# Editing a minibinder against a DUF4352 protein

The target was a DUF4352 domain-containing protein from Streptosporangiaceae.

Target sequence: MSRLAASAGTALLLAATLGACSGGAADPEPTATPTPLYDLAPRHVRDFEVPVTAAPVTVGKLKITAIGLRTGFCCVVGTHAEWPAKGQYVFVRVQLHNTDRDRQKFEGLEQLLITQDGRSHKVDITAMNIRRQDYRLTLGAGNILETDLIYDVPKDAKVKAIRFTAKVTTAIGGINVETQQKEVPLPPTSR

Starting minibinder: MEIPVNIYVEGRLYREILDEKEYKKLLKQLEKHEDYKPTVIEIEAGKYKDRPYLYVDIKLEKKKK

A model of the two together, with the target as the first chain:
Amino acid sequence: MSRLAASAGTALLLAATLGACSGGAADPEPTATPTPLYDLAPRHVRDFEVPVTAAPVTVGKLKITAIGLRTGFCCVVGTHAEWPAKGQYVFVRVQLHNTDRDRQKFEGLEQLLITQDGRSHKVDITAMNIRRQDYRLTLGAGNILETDLIYDVPKDAKVKAIRFTAKVTTAIGGINVETQQKEVPLPPTSR
Amino acid sequence: MEIPVNIYVEGRLYREILDEKEYKKLLKQLEKHEDYKPTVIEIEAGKYKDRPYLYVDIKLEKKKK
Repeated sequence: MSRLAASAGTALLLAATLGACSGGAADPEPTATPTPLYDLAPRHVRDFEVPVTAAPVTVGKLKITAIGLRTGFCCVVGTHAEWPAKGQYVFVRVQLHNTDRDRQKFEGLEQLLITQDGRSHKVDITAMNIRRQDYRLTLGAGNILETDLIYDVPKDAKVKAIRFTAKVTTAIGGINVETQQKEVPLPPTSR
Repeated sequence: MEIPVNIYVEGRLYREILDEKEYKKLLKQLEKHEDYKPTVIEIEAGKYKDRPYLYVDIKLEKKKK
């Protein structure tokens, strides 16, 4: 009861604050979100790829998105070479995002394709070189890169997943002995 | 044809793998961009067994006005 007179004076302040509340509704959203530089359709897969719908994973300081899967190819073709698979080529197109302020390395040889028989496969360095896809990448702060990881696997092999690996530096002793791994399921293909 | 394109802008690198239609669309959009001027560098271009190939760097520099 005795606070009604203070409420009336506060009501004048509340009227100003009510205007500020309306203006506060106009407070800007965080605006650090980058504006798209160009408007390409969000068809992130090539015509010959099966889309990978699994969520991005974080491994070490890298956010990794598997984008597309291409299987059953006999050959890779580059600017000056054409190279046959021993079995079949499998392409896993990935996007790498360095979310850290420091440079981060991506070692393609540590990224294993898992086939349904439980076997793991390393990238085919020769195929990646012919396609000018870097299997060793150094990403500066905030860099976003795509690359094809290319595997030569038995002709009748069926893909299951890709296992991404990164090393995490420990504070104890400064030795890079800890590894982080995340498996990303890959879709079936009949193409 | 697959066209690897590296796009450099404000200390960031975007790498795209485009088909020819997407690449032409990208160039048109960047030429019209209000904030950036593109410099297109064909890193490598030619033919291998009648298949054309193209590898491109695009450097975007902020317009002063």

All structures and binding effects described here came from computation rather than measurement.

## Design 1: Y14F

With Y14F included, the binder was predicted to track the starting design closely. The edit removed the hydroxyl from a tyrosine in the binder's second strand. Neither version could be placed reliably on the target, so there were no contacts to compare. The starting sequence remained the working design.

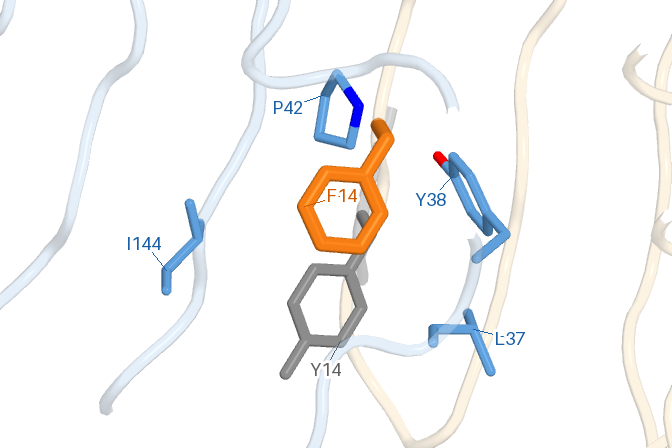
Y14F near target L37, Y38, P42 and I144, with the old side chain in gray, the new one in orange and target residues in blue. Dashes in these pictures mark polar contacts in a single prediction; the text follows the consensus of the predictions, so the two can differ.

## Design 2: E16W+E44Q

Applied to this binder, E16W+E44Q was predicted to be roughly neutral for binding. A glutamate in the second strand became a bulky tryptophan, and one in the third became an uncharged glutamine. The binder's position was still uncertain, and neither edit was kept.

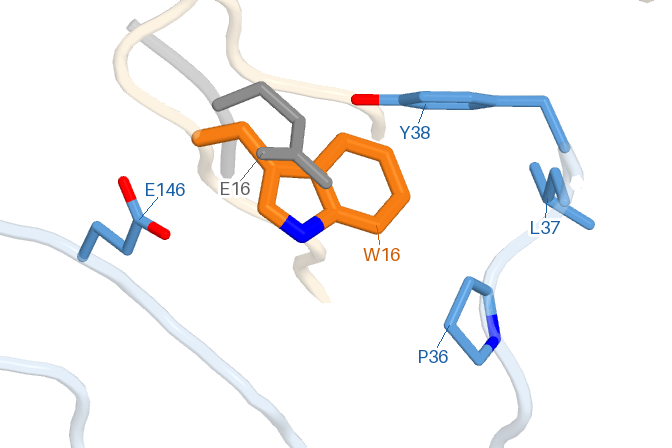
E16W with target P36, L37, Y38 and E146.

## Design 3: E16Q

There was reason to expect that E16Q made binding much stronger. The binder now took up a well-defined position, with Q16 in its second strand hydrogen bonding to the backbone of target A41.

Glutamine is about the size of glutamate, but it is uncharged and can donate a hydrogen bond, which may suit a spot near acidic target E146. Tryptophan had also removed the charge without a gain, though its bulk or the accompanying E44Q could have masked one. E16Q entered the working design.

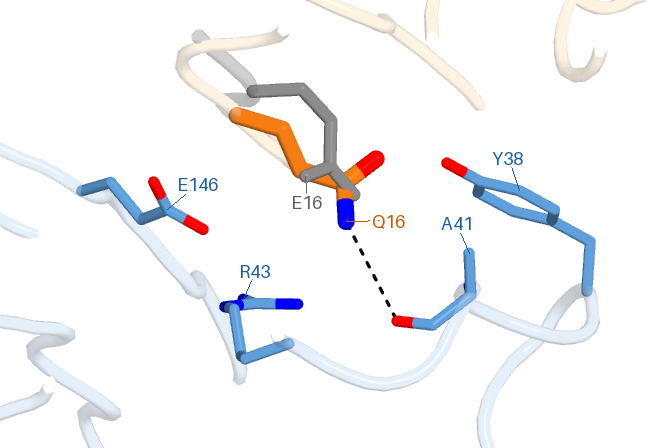
E16Q with target Y38, A41, R43 and E146.

## Design 4: R51N

With R51N, predicted binding suffered badly. Binder R51, in a loop, had rested against target V77, whereas asparagine made no lasting contact. Arginine's long hydrocarbon stem can probably cover a valine that the shorter side chain cannot reach.

The binder also lost the salt bridge from E44 to target R132 and the contact from Y55 to target T79. New contacts from binder Y48 to target E82 and binder Y53 to target R132 did not compensate, so R51 stayed.

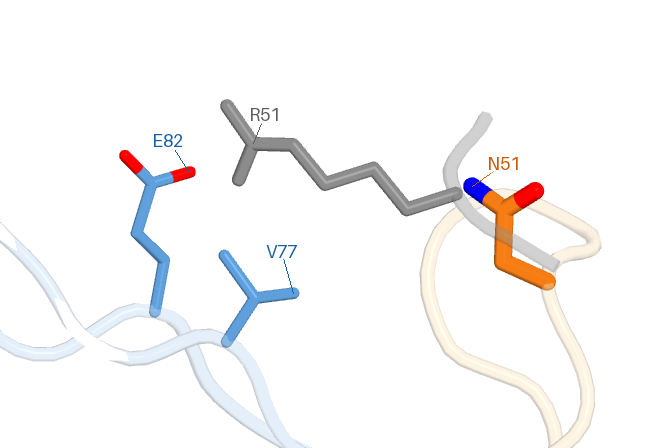
R51N with target V77 and E82.

## Design 5: E22Y+Y53L

According to the prediction, E22Y+Y53L made the binder far worse at holding the target. In the binder's helix, E22 had formed a salt bridge with target R46 and a hydrogen bond with target H44. Tyrosine still leaned on that histidine but made neither bond. In the fourth strand, binder Y53 had lain against target T79, while leucine only grazed target T79, R131 and R132.

The binder shifted, losing its E44 salt bridge and bringing its D19 close to the similarly charged target D47. The damage could not be assigned to either edit alone, and both were dropped.

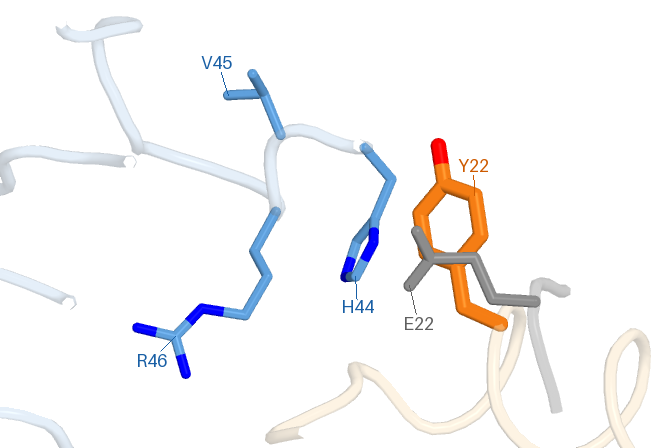
E22Y with target H44, V45 and R46.

## Design 6: Y14F

Judged against the working design, which now carried Q16, the Y14F variant's modelled hold was much looser. Binder Y14 had nestled against target Y38, L40 and I144, and phenylalanine kept only I144.

The two residues differ by just a hydroxyl. No hydrogen bond was seen for it, so it may have helped by filling space or positioning the ring. The same edit had been neutral in design 1, presumably because there was then no settled interface to disrupt. Y14 was retained.

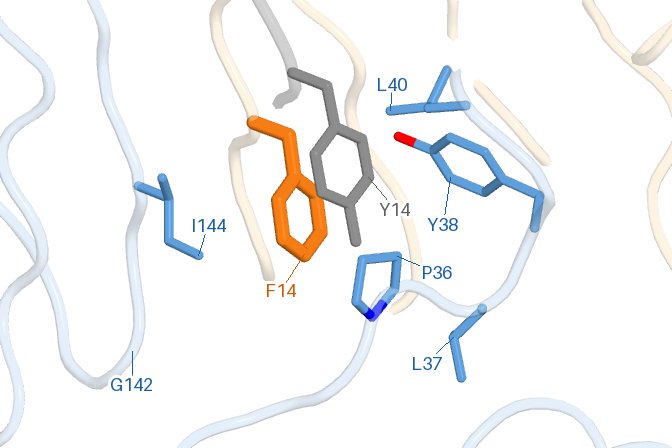
Y14F with target P36, L37, Y38, L40, G142 and I144.

## Design 7: Y14V+Y36H

As long as it carried Y14V+Y36H, the binder was expected to fall far short of the working design. Valine at position 14 lost target Y38 and L40 and scarcely reached I144. Binder position 36, in the third strand, only brushed target L37 as either tyrosine or histidine.

The binder also moved, and its E22 let go of target H44 and R46. The result fitted a need for tyrosine's full reach at position 14, although Y36H may have contributed. Neither edit was kept.

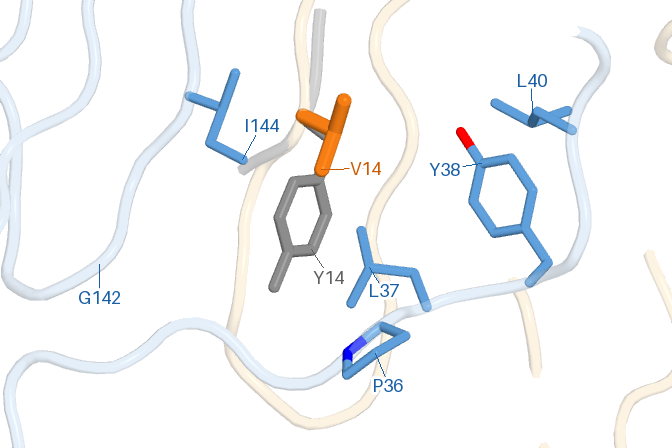
Y14V with target P36, L37, Y38, L40, G142 and I144.

## Design 8: P4F+Y53M

In this binder, P4F+Y53M was predicted to benefit binding. P4, in the binder's first strand, had no stable partner, while the larger phenylalanine reached target Q133. At position 53, methionine kept tyrosine's contact with target T79 and added G78 and R131, perhaps because a flexible, unbranched chain follows that surface more closely.

Elsewhere, binder E2 gained contact with target R46, and binder R12 with target P34. The backbone of binder I17 switched its hydrogen bond from target R46 to R93, and binder E22 left target H44. Either edit or both could have produced the gain, and both joined the working design.

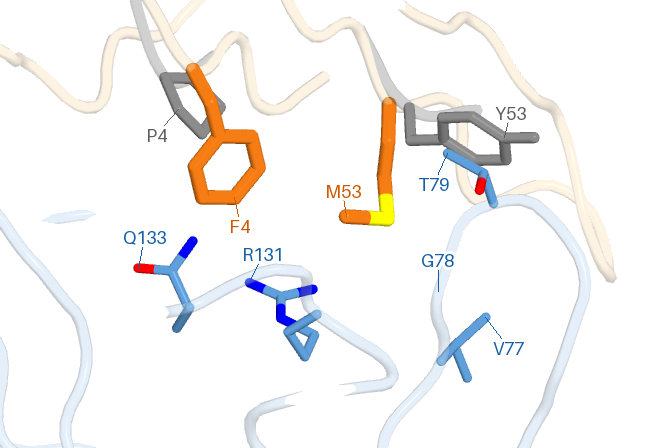
P4F+Y53M, with the old binder laid onto the new pose, beside target V77, G78, T79, R131 and Q133.

## Design 9: H33N+M53F

There were grounds to expect much weaker binding from H33N+M53F. Binder H33, in a loop, had sat against target L37, which the smaller asparagine hardly met. Phenylalanine at position 53 held on to target G78 and T79 but missed R131.

The binder also lost its E44 hydrogen bond to target H80, along with packing from E2 to target R46 and from Y55 to target T79. A rigid ring may fit position 53 less well than methionine, but the paired edit left that unproven. The working design was unchanged.

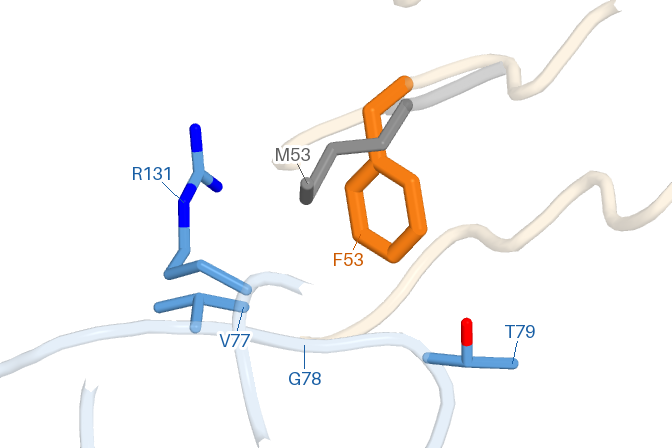
M53F with target V77, G78, T79 and R131.

## Design 10: K47H+Y55D

In the case of K47H+Y55D, computed binding fell sharply. Binder loop position 47 only skimmed target T79 before and after. Binder Y55, in the fourth strand, had pressed against target T79 and R132 and hydrogen bonded to the backbone of target R131. Aspartate exchanged all this for a salt bridge with R132.

Binder F4 also lost target Q133, and binder I17 its bond to target R93, although binder H33 gained one to the backbone of target L37. Pairing opposite charges seemed a poor substitute for tyrosine's ring and hydroxyl, though K47H could share the blame. Both edits were discarded.

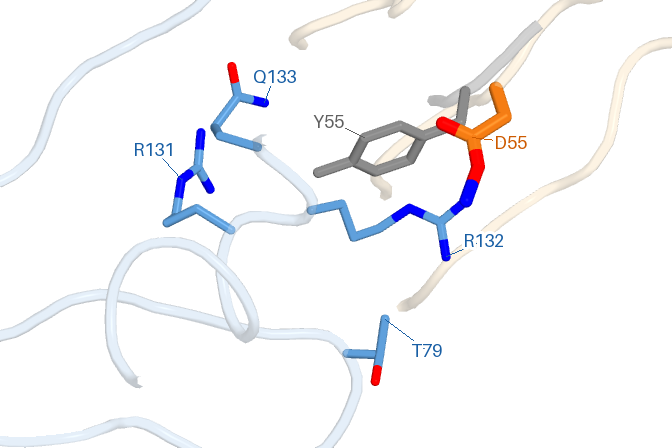
Y55D with target T79, R131, R132 and Q133.

## Design 11: R15N+Y48N

By the prediction, R15N+Y48N left the binder much less able to hold the target. Binder R15, in the second strand, had made backbone hydrogen bonds with target I144 and E146, as neighbouring strands do in a sheet. It also lay against target L145 and formed a salt bridge with target D134. Binder Y48, in a loop, had covered target V77, H80, A81 and E82.

With short asparagines at both positions, the binder no longer had a dependable placement. Stripping large side chains from two separate patches was the likely cause, though their shares were unknown. R15 and Y48 stayed.

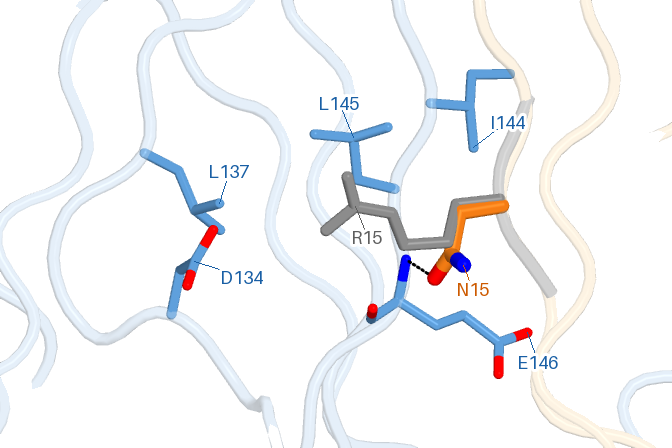
R15N with target D134, L137, I144, L145 and E146.

## Design 12: R12K

Compared with the working design, the R12K variant's predicted hold was neither clearly firmer nor looser. Binder R12, in the second strand, had touched target P34 and hydrogen bonded to the backbone of target A141. Lysine kept the positive charge but made only glancing contact with target A141 and N143.

Among other changes, binder E22 recovered its hydrogen bond to target H44, so gains may have offset losses. With no clear advantage, the edit was not carried forward.

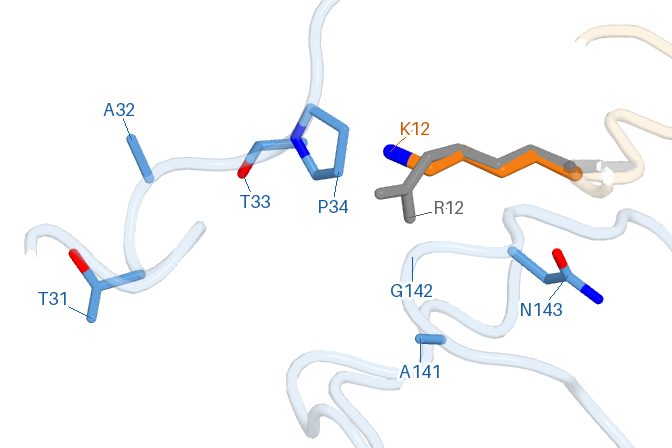
R12K with target residues including P34, A141, G142 and N143.

## Design 13: I7V+G46T

With I7V+G46T in place, the binder was predicted to outbind the working design. In the first strand, valine kept isoleucine's contact with target Y38 using one carbon fewer. In the third strand, binder G46 had scarcely met target T79, and threonine supplied a side chain that settled against it.

Binder Y48 also gained target T79, and binder K49 reached target V77, while the losses included binder H33's contact with target L37. A closer fit around the target's T79 loop was a plausible explanation, but neither edit was tested alone. Both entered the working design.

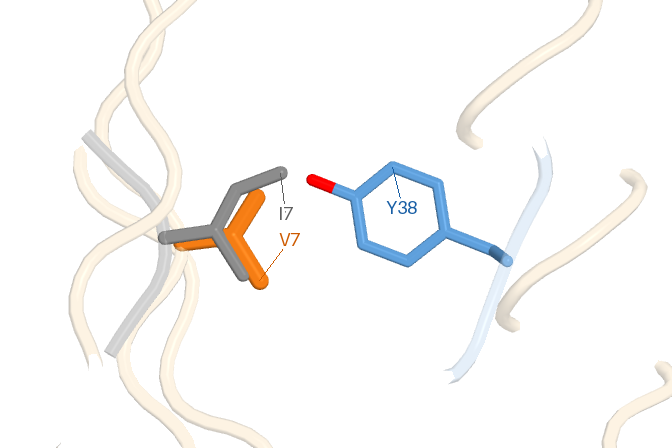
I7V with target Y38.

## Design 14: E2Q+L13I

Applied to the working design, E2Q+L13I was predicted to be highly detrimental to binding. Binder E2, in the first strand, had formed salt bridges with target R46 and R131, despite lying near acidic target D148. Glutamine removed that repulsion but offered only a hydrogen bond to R131, probably a poor trade.

In the second strand, binder I13 kept leucine's backbone pairing with target I144 and contact with L145, but touched target N143 without the former hydrogen bond. Binder Y14 also lost target Y38, and hydrogen bonds to target R93 and H80 disappeared. Either edit could have contributed, and neither was kept.

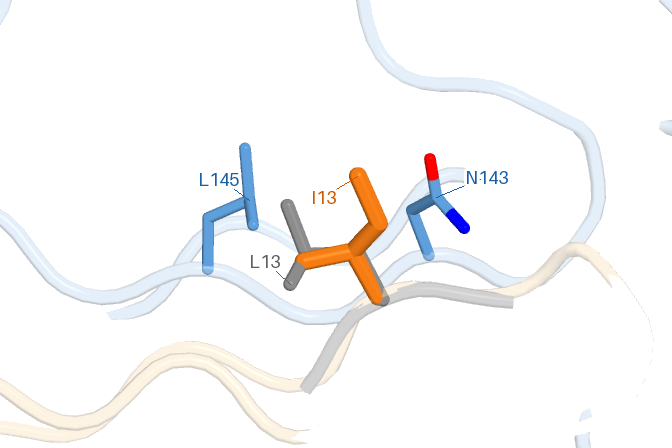
L13I with target N143 and L145.

## Design 15: V7Y+L13S

There was reason to expect that V7Y+L13S made binding far weaker. Binder Y7 kept valine's contact with target Y38 and added a hydrogen bond to it, yet binder Y14 lost both target Y38 and L40. The new ring may have crowded that shared patch.

Serine at binder position 13 preserved the backbone bonds to target N143 and I144 but gave up leucine's hydrophobic contact with target L145. The two effects could not be separated, and both edits were dropped.

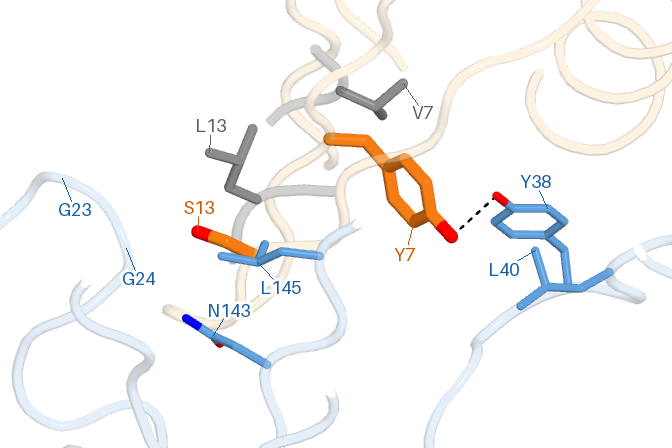
V7Y+L13S with target residues including Y38, L40, N143 and L145.

## What this target wants from a binder

The best overall was design 13, which carried P4F+I7V+E16Q+G46T+Y53M. It had a confidently modelled interface and was predicted to bind far better than the start.

Final sequence: MEIFVNVYVEGRLYRQILDEKEYKKLLKQLEKHEDYKPTVIEIEATKYKDRPMLYVDIKLEKKKK

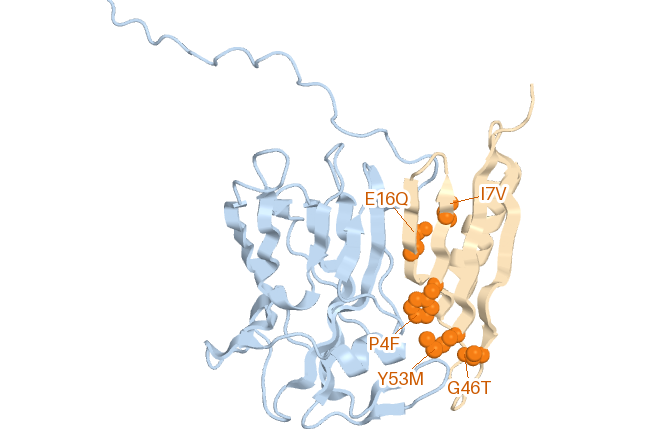
The final complex, with the target in pale blue, the binder in pale orange and side chains that differ from the start as orange spheres.

The predictions favored a binder strand, positions 13 to 17, hydrogen bonded through its backbone along target N143 to E146. It did best with leucine at 13 against target L145, arginine at 15 reaching target D134, and neutral glutamine at 16. That glutamine was the only edit to bring a gain on its own, and it ended up against target L40 and E146.

Around target Y38 and L40, the predictions favored tyrosine at binder position 14, with a compact hydrophobic residue at 7. Along target V77 to E82, they favored broad coverage by binder T46, aromatic Y48 and Y55, long-chained K49 and R51, and flexible M53. Acidic binder residues at 2 and 44 complemented target R46, R131 and R132.

The clearest things to avoid in the binder were glutamate at 16, losing the hydroxyl at 14 and shortening R51 to asparagine. Paired edits also argued, less directly, against short polar residues at 13, 15, 48 and 55, a large ring at 7 and removing the charge at 2. Designs that gained a salt bridge or hydrogen bond at 55 or 7 while giving up established packing were predicted to bind much worse.